# Design review: a minibinder against RsfS

The target is ribosomal silencing factor RsfS from Planctomycetota.

Target sequence: MASTAENPTTKRDPELSLKLAVAAAIAAEENRGQDVAVLDMREQTVIFDFFVIATGTSQRQLRAMGDAVDDVLQKEYHHKRYGTEGYQDTQWILLDYGSVVIHLFDEQHRGFYRLEDLWAGAKRIDYKKIAAGK

Starting binder sequence: MEEKRFPFKRVFEIMMMTKFYSQTADLSPEQKEKLEKLYSDLLEPLEELYRKIYEIDEITPEEFKKLKKRIDEELDKLEKYVEKIKKQQ

A model of the two together, with the target as the first chain:
């Protein structure tokens, strides 16, 4: 962070948040996640930095995506997960990493909530381009 | 451990439903004002909780319990009103 960043005692780090969001999106896509999107929420709210949204076609795939995301963020980035919900009925799995929140939907609930439409002002991050870049 | 975690899915569900009906429902000016007030009343303690969590775990157990209770109360009020709007649509 440059001179305008939060002081060293702040755990929020937008550069790390972006890396986490990109890694999560890639993990979801590599596990056959459909319609994967990364929304930049920083101009929409002070609460979250990024939403990562993906769609799965089965309960098994939704759980597999969630597990893959968690494995990458925990094992490679050593980042704390604050909570998870929805693994039991797998219509909507939420993985809460604080400033980064992962939303994994089945097709029906992806269409019902239309999360990216509700926050249409949030910019879409080209996570593939970022992951390919150095 | 399956302990008392903050219920982010419920928070997100109610936030999303609120934004959905605020954008698509045929609301009177009074209904719009009330929905916006209830939504704002939820966001205030939620933003405080997130700030304290993000800014180095400087939240005491007592502060967390108090904020969680307030968030739960505001969620209940907003959810009740959103359900009322939903039934009218």
């Amino acid at each position: 962070m440059a001179s305008t960043a939060e002081n060293p005692t702040t755990k929020r780090d937008p550069e790390l948040s972006l890396k986490l969001a990109v890694a999560a999106a890639i993990a979801a896509e590599e596990n056959r996640g459909q319609d994967v999107a990364v929304l930049d929420m920083r101009e929409q709210t002070v609460i979250f930095d990024f939403f990562v949204i993906a769609t799965g076609t089965s309960q098994r795939q939704l759980r597999a995506m969630g597990d893959a995301v968690d494995d990458v963020l925990q094992k490679e980035y050593h980042h704390k997960r604050y909570g998870t919900e929805g693994y039991q009925d797998t219509q909507w799995i939420l993985l809460d990493y604080g400033s980064v929140v992962i939303h994994l939907f089945d097709e029906q609930h992806r269409g019902f909530y239309r999360l990216e439409d509700l926050w249409a002002g949030a910019k879409r991050i080209d996570y593939k381009k970022i992951a390919a870049g150095k | 451990m399956e302990e008392k975690r903050f219920p982010f899915k419920r928070v997100f569900e109610i936030m999303m439903m609120t934004k959905f009906y605020s954008q698509t429902a045929d609301l009177s000016p009074e209904q719009k004002e009330k929905l916006e007030k209830l939504y704002s009343d939820l966001l205030e303690p939620l933003e405080e909780l997130y700030r304290k969590i993000y800014e180095i775990d400087e939240i005491t157990p007592e502060e967390f319990k108090k904020l969680k209770k307030r968030i739960d109360e505001e969620l209940d009020k907003l959810e009740k009103y959103v359900e009322k709007i939903k039934k009218q649509q």

All structures and binding outcomes described here are computed predictions, not measurements.

## 1. M15L

With M15L, the binder's predicted hold on the target is essentially unchanged. M15, in the binder's first helix, only grazes target W119, and leucine finds no lasting contact. Binder F8 gains target F48, while binder F12 and M16 lose target V101 and W119, respectively. Exchanging one aliphatic side chain for another seems tolerable here. The starting design remains the parent.

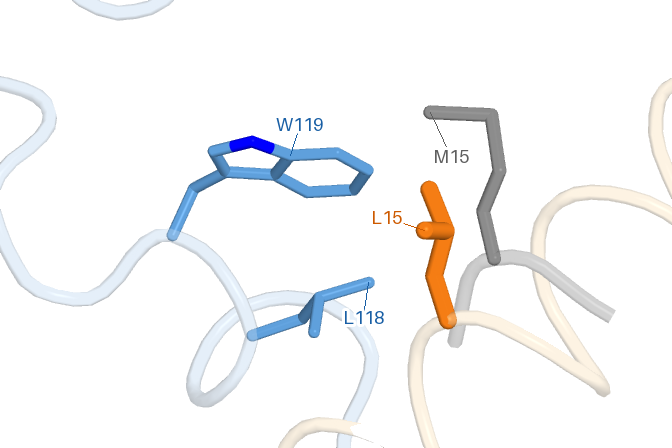
M15L beside target L118 and W119, with the old side chain in gray, the new one in orange and target residues in blue. The close-ups each come from a single predicted structure, whose polar contacts are dashed; a bond that most other predictions lack is treated as absent in the text.

## 2. Y54A

In the presence of Y54A, predicted binding appears largely unaffected. Y54, in the binder's second helix, rests against target G98 and hydrogen-bonds to its backbone. Alanine gives up both interactions and merely brushes target K11 and Y82, which suggests that the tyrosine contributes little in this parent. The replacement is not kept.

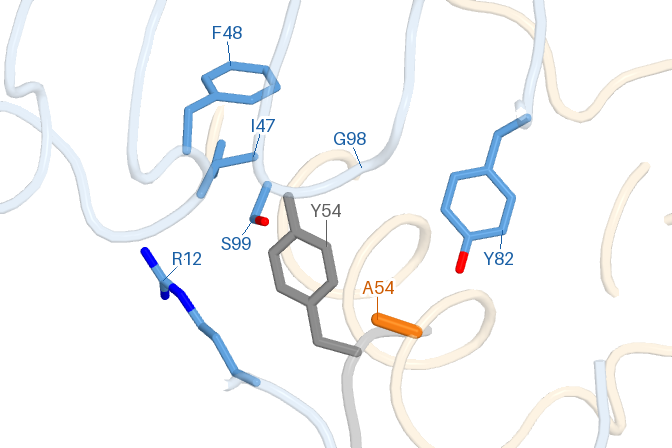
Y54A with target R12, I47, F48, Y82, G98 and S99.

## 3. Q23R

It would seem that Q23R leaves predicted affinity about where it was. In the first helix, Q23 has only a glancing contact with target L118, whereas the longer arginine hydrogen-bonds to the backbone of target D117. That bond may do little more than repay the cost of displacing water and fixing a flexible side chain. The parent keeps Q23.

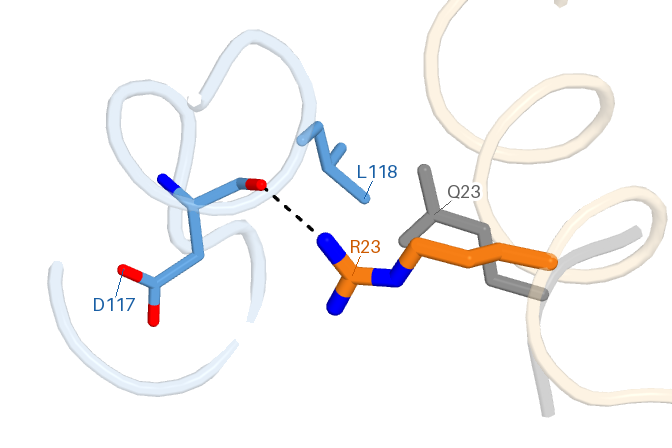
Q23R beside target D117 and L118.

## 4. F12H

Following F12H, the modelled complex is far more stable. F12 projects from the first helix toward target F48 and the strand residues F51, W92, L94, V101 and H103, and histidine keeps these same neighbours. Elsewhere, binder F8 gains target Y82, binder Y50 gains target D96, and binder M16 loses target W119.

The contacts at position 12 do not explain so large a gain. Possibly a smaller, polar ring is a better match for a mostly hydrophobic pocket that contains a histidine of its own. This design becomes the parent.

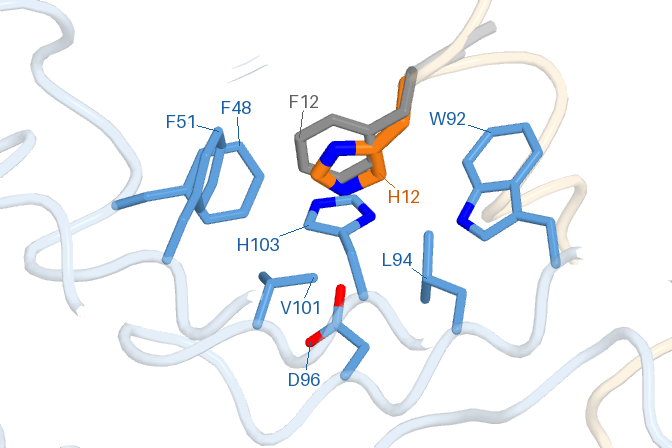
F12H among target F48, F51, W92, L94, D96, V101 and H103.

## 5. K19D

Carrying K19D, the binder is predicted to bind the target far less readily. K19, in the first helix, lies against target L118 and W119, but the shorter aspartate reaches only L118. The binder also shifts: its F8 moves from target Y82 and G83 to F48 and L94, and its K9 loses a backbone hydrogen bond to target E85. A carboxylate is probably a poor partner for the nonpolar surface that lysine's carbon chain can cover. The parent stands.

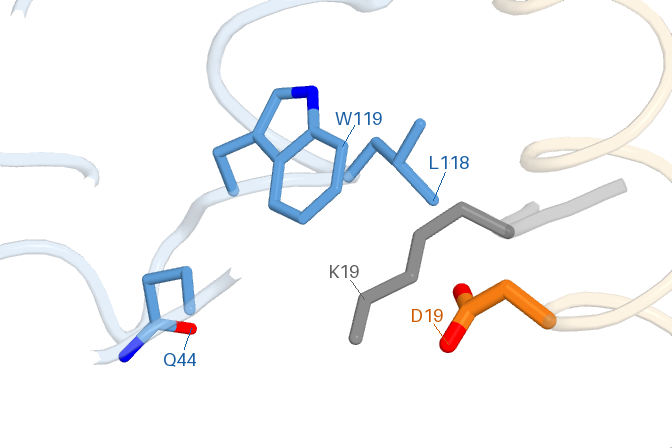
K19D near target Q44, L118 and W119.

## 6. K19F

The K19F variant is expected to bind the target far less avidly than the parent. Phenylalanine retains lysine's contact with target W119 but not with L118. Binder M16 regains target W119, while binder Q23 loses a hydrogen bond to the target L118 backbone. Hydrophobicity alone is apparently insufficient at position 19, where shape or a hydrogen-bonding group may also matter. The replacement is dropped.

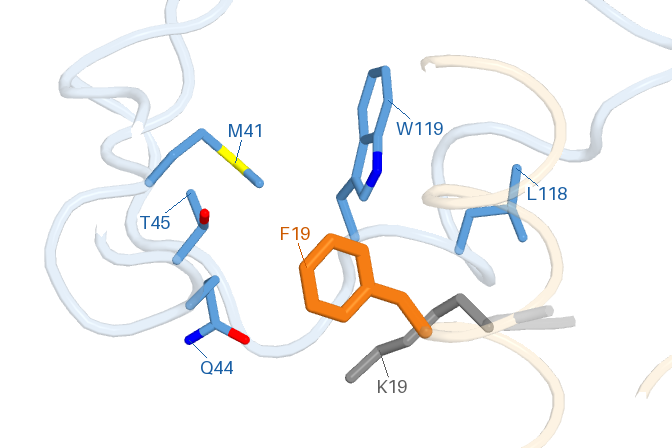
K19F with target M41, Q44, T45, L118 and W119.

## 7. M16A

With M16A, the binder's predicted hold on the target tightens. M16 extends from the first helix across target W92, Y113, L115 and L118, whereas alanine sits against L118 and W119. Binder F8 exchanges target Y82 for L94, binder E13 loses its hydrogen bond to target Y113, and binder K19 loses target L118.

Since the design improves despite these losses, a small side chain may let the helix settle more comfortably against this part of the target. M16A joins F12H in the parent.

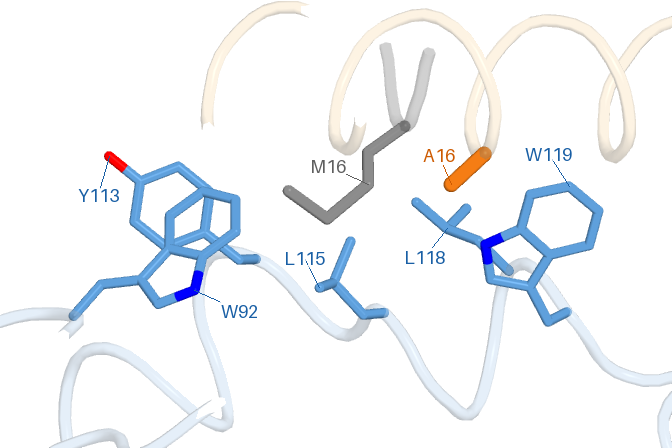
M16A facing target W92, Y113, L115, L118 and W119.

## 8. L43F

In the presence of L43F, predicted binding appears greatly diminished. L43, in the second helix, only skims target I47. Phenylalanine lies against both T45 and I47 in that target loop, and binder Y54 gains a backbone hydrogen bond to target Y82. These added contacts do not account for the decline, although the larger ring might disturb the binder's own packing. The parent keeps L43.

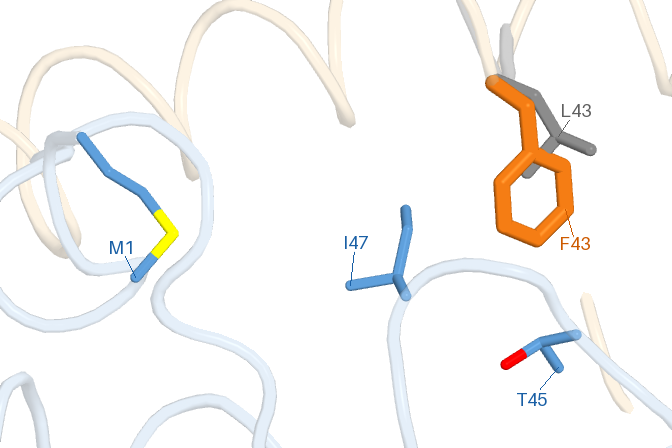
L43F near target M1, T45 and I47.

## 9. M15Y

It would seem that M15Y leaves predicted affinity far lower. In this parent, binder M15 rests against target F48. With tyrosine, the binder cannot be placed on the target with confidence, so there are no reliable new contacts to interpret. Leucine is tolerated in design 1, albeit in a different parent, which hints that a bulky, rigid ring is the difficulty. M15 stays.

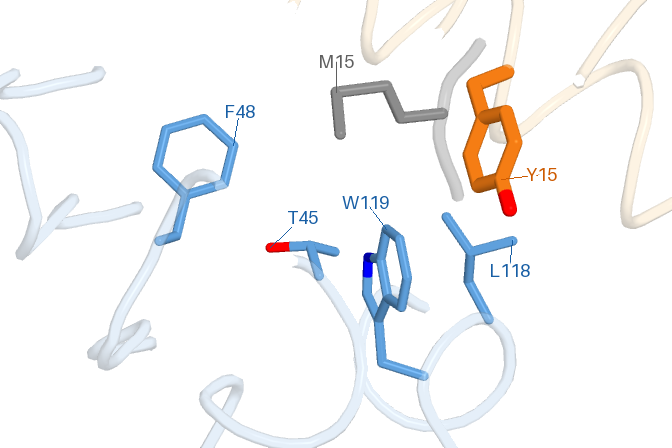
M15Y with target T45, F48, L118 and W119.

## 10. F8M and E47K

Following F8M and E47K, the modelled complex is about as stable as before. In the first helix, M8 preserves phenylalanine's contacts with target G83, L94 and D96 and its backbone hydrogen bond to E85, and adds target Y82 and T84. In the second helix, K47 meets target V46 and I47 just as glutamate does, perhaps because that contact uses the carbon chain more than the charge. Both replacements look tolerable, though opposing effects could cancel. Neither is carried forward.

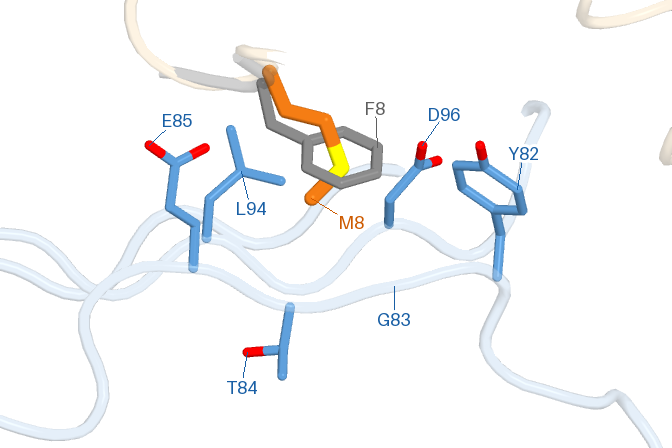
F8M against target Y82, G83, T84, E85, L94 and D96.

## 11. E13M and K19H

Carrying E13M and K19H, the binder is predicted to bind the target more readily. Both positions lie in the first helix. E13 touches target Y113, while methionine reaches W92 as well, putting a nonpolar chain in place of a charge beside these aromatic rings. H19 maintains lysine's contact with target W119 and adds a hydrogen bond to target Q44.

Histidine thus combines W119 packing with a polar interaction, which neither aspartate nor phenylalanine achieves here. Either replacement could contribute, and no design separates them. Both enter the parent.

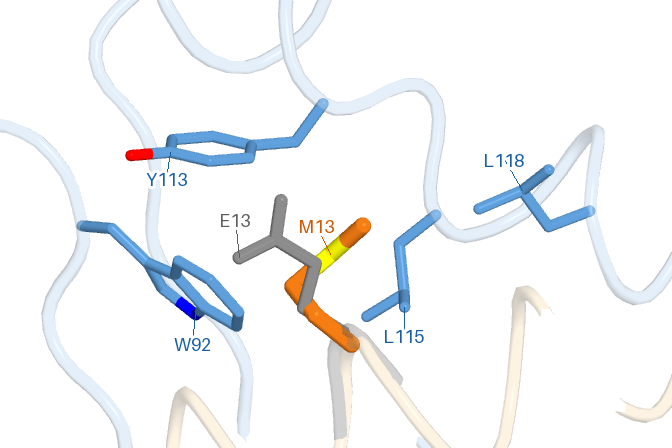
E13M beside target W92, Y113, L115 and L118.

## 12. F20R

The F20R variant is expected to bind far less avidly than the parent. F20, in the first helix, leans on target L118. Arginine instead meets target F112, hydrogen-bonds to its backbone, and lies against the likewise positive target R114. The binder shifts, and although its R5 gains a hydrogen bond to the target T84 backbone, its F8 loses target G83, its M15 loses target F48, and its Y50 loses a hydrogen bond to target D96. Both the missing hydrophobic ring and charge repulsion are plausible causes. F20 stays.

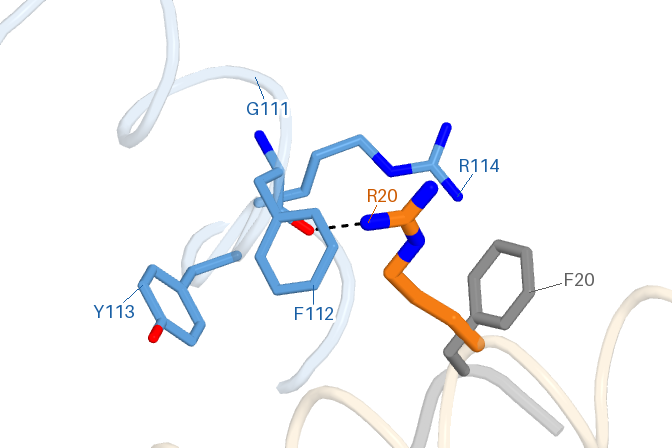
F20R near target G111, F112, Y113 and R114, with the old binder laid onto the new pose.

## 13. V11P

With V11P, the binder's predicted hold on the target loosens sharply. Neither valine nor proline makes a lasting target contact, so the interface offers no direct explanation. Proline lacks the backbone NH needed for helical hydrogen bonding, and it probably distorts the first helix right beside binder H12. The parent is unchanged.

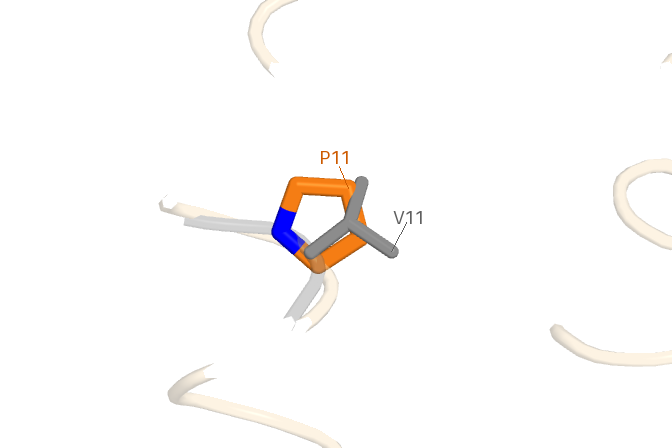
V11P, with no target residue close enough to be drawn.

## 14. F8L and F20R

In the presence of F8L and F20R, predicted binding appears much diminished. L8 keeps phenylalanine's contacts with target G83, L94 and D96 and the backbone hydrogen bond to E85, and adds target T84. R20 this time remains against target L118, as F20 does.

These similar contacts leave the loss unexplained. Design 12 makes F20R a reasonable suspect, and losing the phenyl ring fits both cases better than repulsion from target R114 does. F8L may also contribute. Neither is kept.

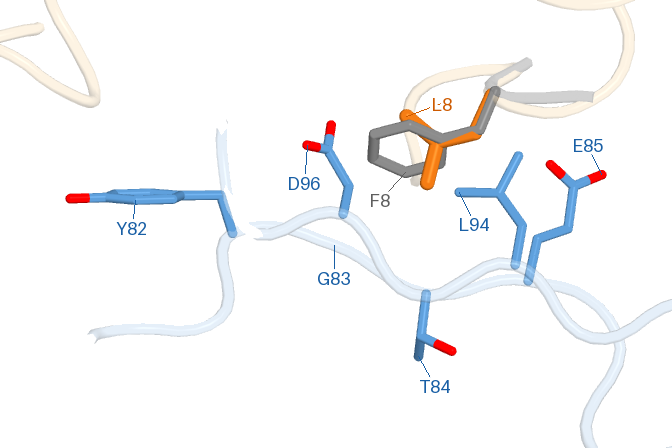
F8L against target Y82, G83, T84, E85, L94 and D96.

## 15. H12L and Y54W

It would seem that H12L and Y54W together leave predicted affinity much lower. L12 holds on to target F48 and F51 but loses histidine's contacts with L94, V101 and H103. W54 keeps target Y82 and G98 and adds R12 and S99, but lacks the hydrogen bond that Y54 makes to target D96 in this parent. Binder F8 trades target G83 for F48, and binder Y50 no longer rests against target D96. A poorly filled pocket, weaker engagement of D96, or both could be responsible. The parent stands.

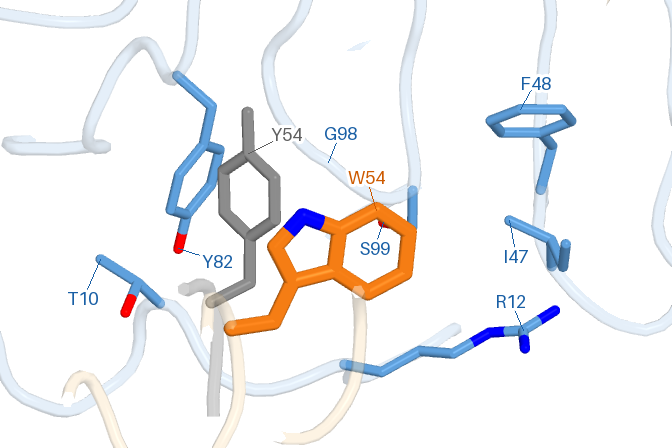
Y54W with target T10, R12, I47, F48, Y82, G98 and S99.

## 16. F8L and H12L

Following F8L and H12L, the modelled complex is far less stable. L12 again reaches only target F48 and F51. L8 retains target L94, D96 and the backbone bond to E85, but leaves G83 for F48 and V101. Binder K9 loses its salt bridge to target D89, binder M15 loses target F48, and binder H19 loses its hydrogen bond to target Q44.

The repeated retreat from the pocket suggests that leucine is a poor substitute for histidine's flat ring, although neither replacement is tested alone. Both are dropped.

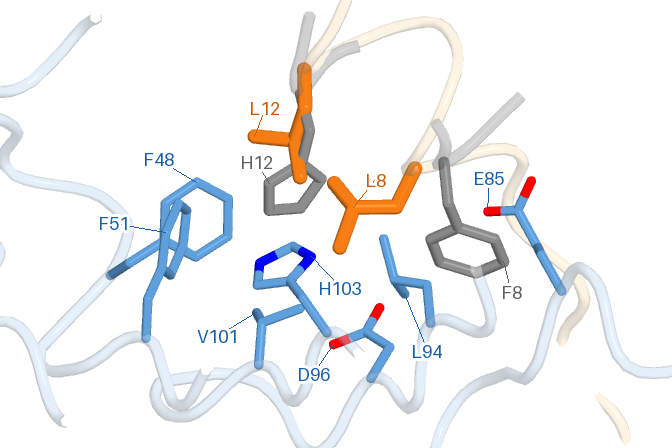
F8L and H12L among target F48, F51, E85, L94, D96, V101 and H103.

## 17. Y50S and D57I

Carrying Y50S and D57I, the binder is predicted to bind the target far less readily. Y50, in the second helix, lies across target I47, F48, D96 and G98 and hydrogen-bonds to D96. Serine sustains none of these contacts. Binder position 57 is in a loop and has no lasting target contact as either aspartate or isoleucine. Removing the tyrosine is the more evident explanation, but an effect of D57I on the binder's fold cannot be excluded. Neither is carried forward.

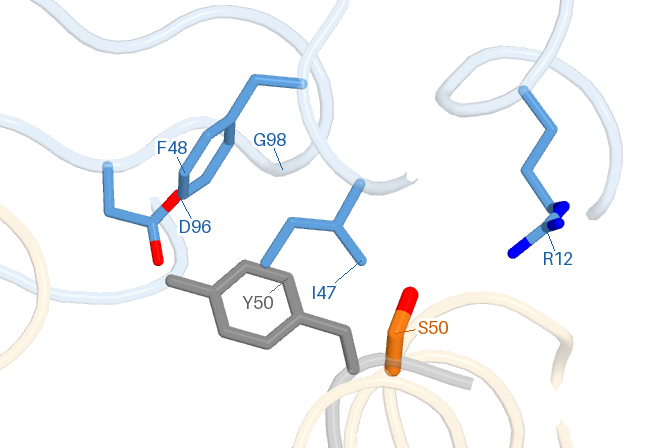
Y50S near target R12, I47, F48, D96 and G98.

## The final design

The best overall is design 11, which carries F12H, E13M, M16A and K19H. It is predicted to bind far better than the starting design, and its interface is modelled with confidence.

Final binder sequence: MEEKRFPFKRVHMIMAMTHFYSQTADLSPEQKEKLEKLYSDLLEPLEELYRKIYEIDEITPEEFKKLKKRIDEELDKLEKYVEKIKKQQ

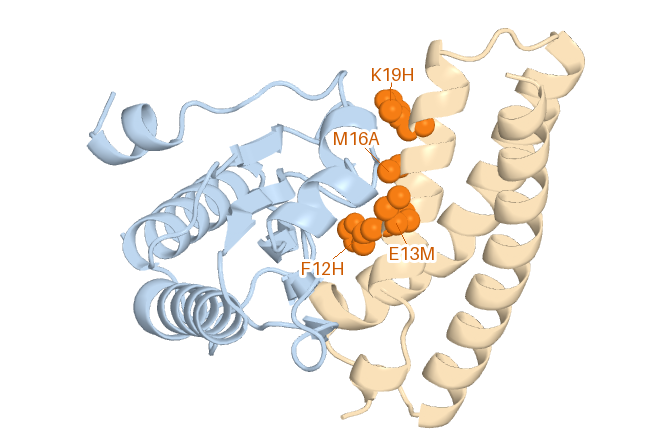
The whole final complex, with the target in pale blue, the binder in pale orange and the side chains that differ from the start as orange spheres.

## What this target wants from a binder

The predictions favor an intact first helix that places histidine at position 12, against target F48, F51, L94, V101 and H103. Nearby, binder F8 and K9 make backbone hydrogen bonds to target E85, and K9 pairs with target D89. Methionine also appears acceptable at position 8.

Along target W92, Y113, L118 and W119, the favored binder has a small alanine at 16, phenylalanine at 20, and the combination of nonpolar methionine at 13 with hydrogen-bonding histidine at 19. Binder M15 supplies a flexible nonpolar contact with target T45 and F48. On the second helix, binder L46, E47 and Y50 cover the target loop from V46 to F48, and the Y50 ring and its bond to target D96 look worth preserving. Binder Y54 seems dispensable in the starting design, but it later bonds to D96 too, so that tolerance may not carry over.

The predictions argue against proline at binder position 11, tyrosine at 15, aspartate or phenylalanine at 19, arginine at 20 and phenylalanine at 43. Leucine at 12 and serine at 50 also look unfavorable, though only paired replacements support this. Extra bulk and extra contacts are unreliable guides on this surface, where the predicted gains from single replacements come from smaller side chains.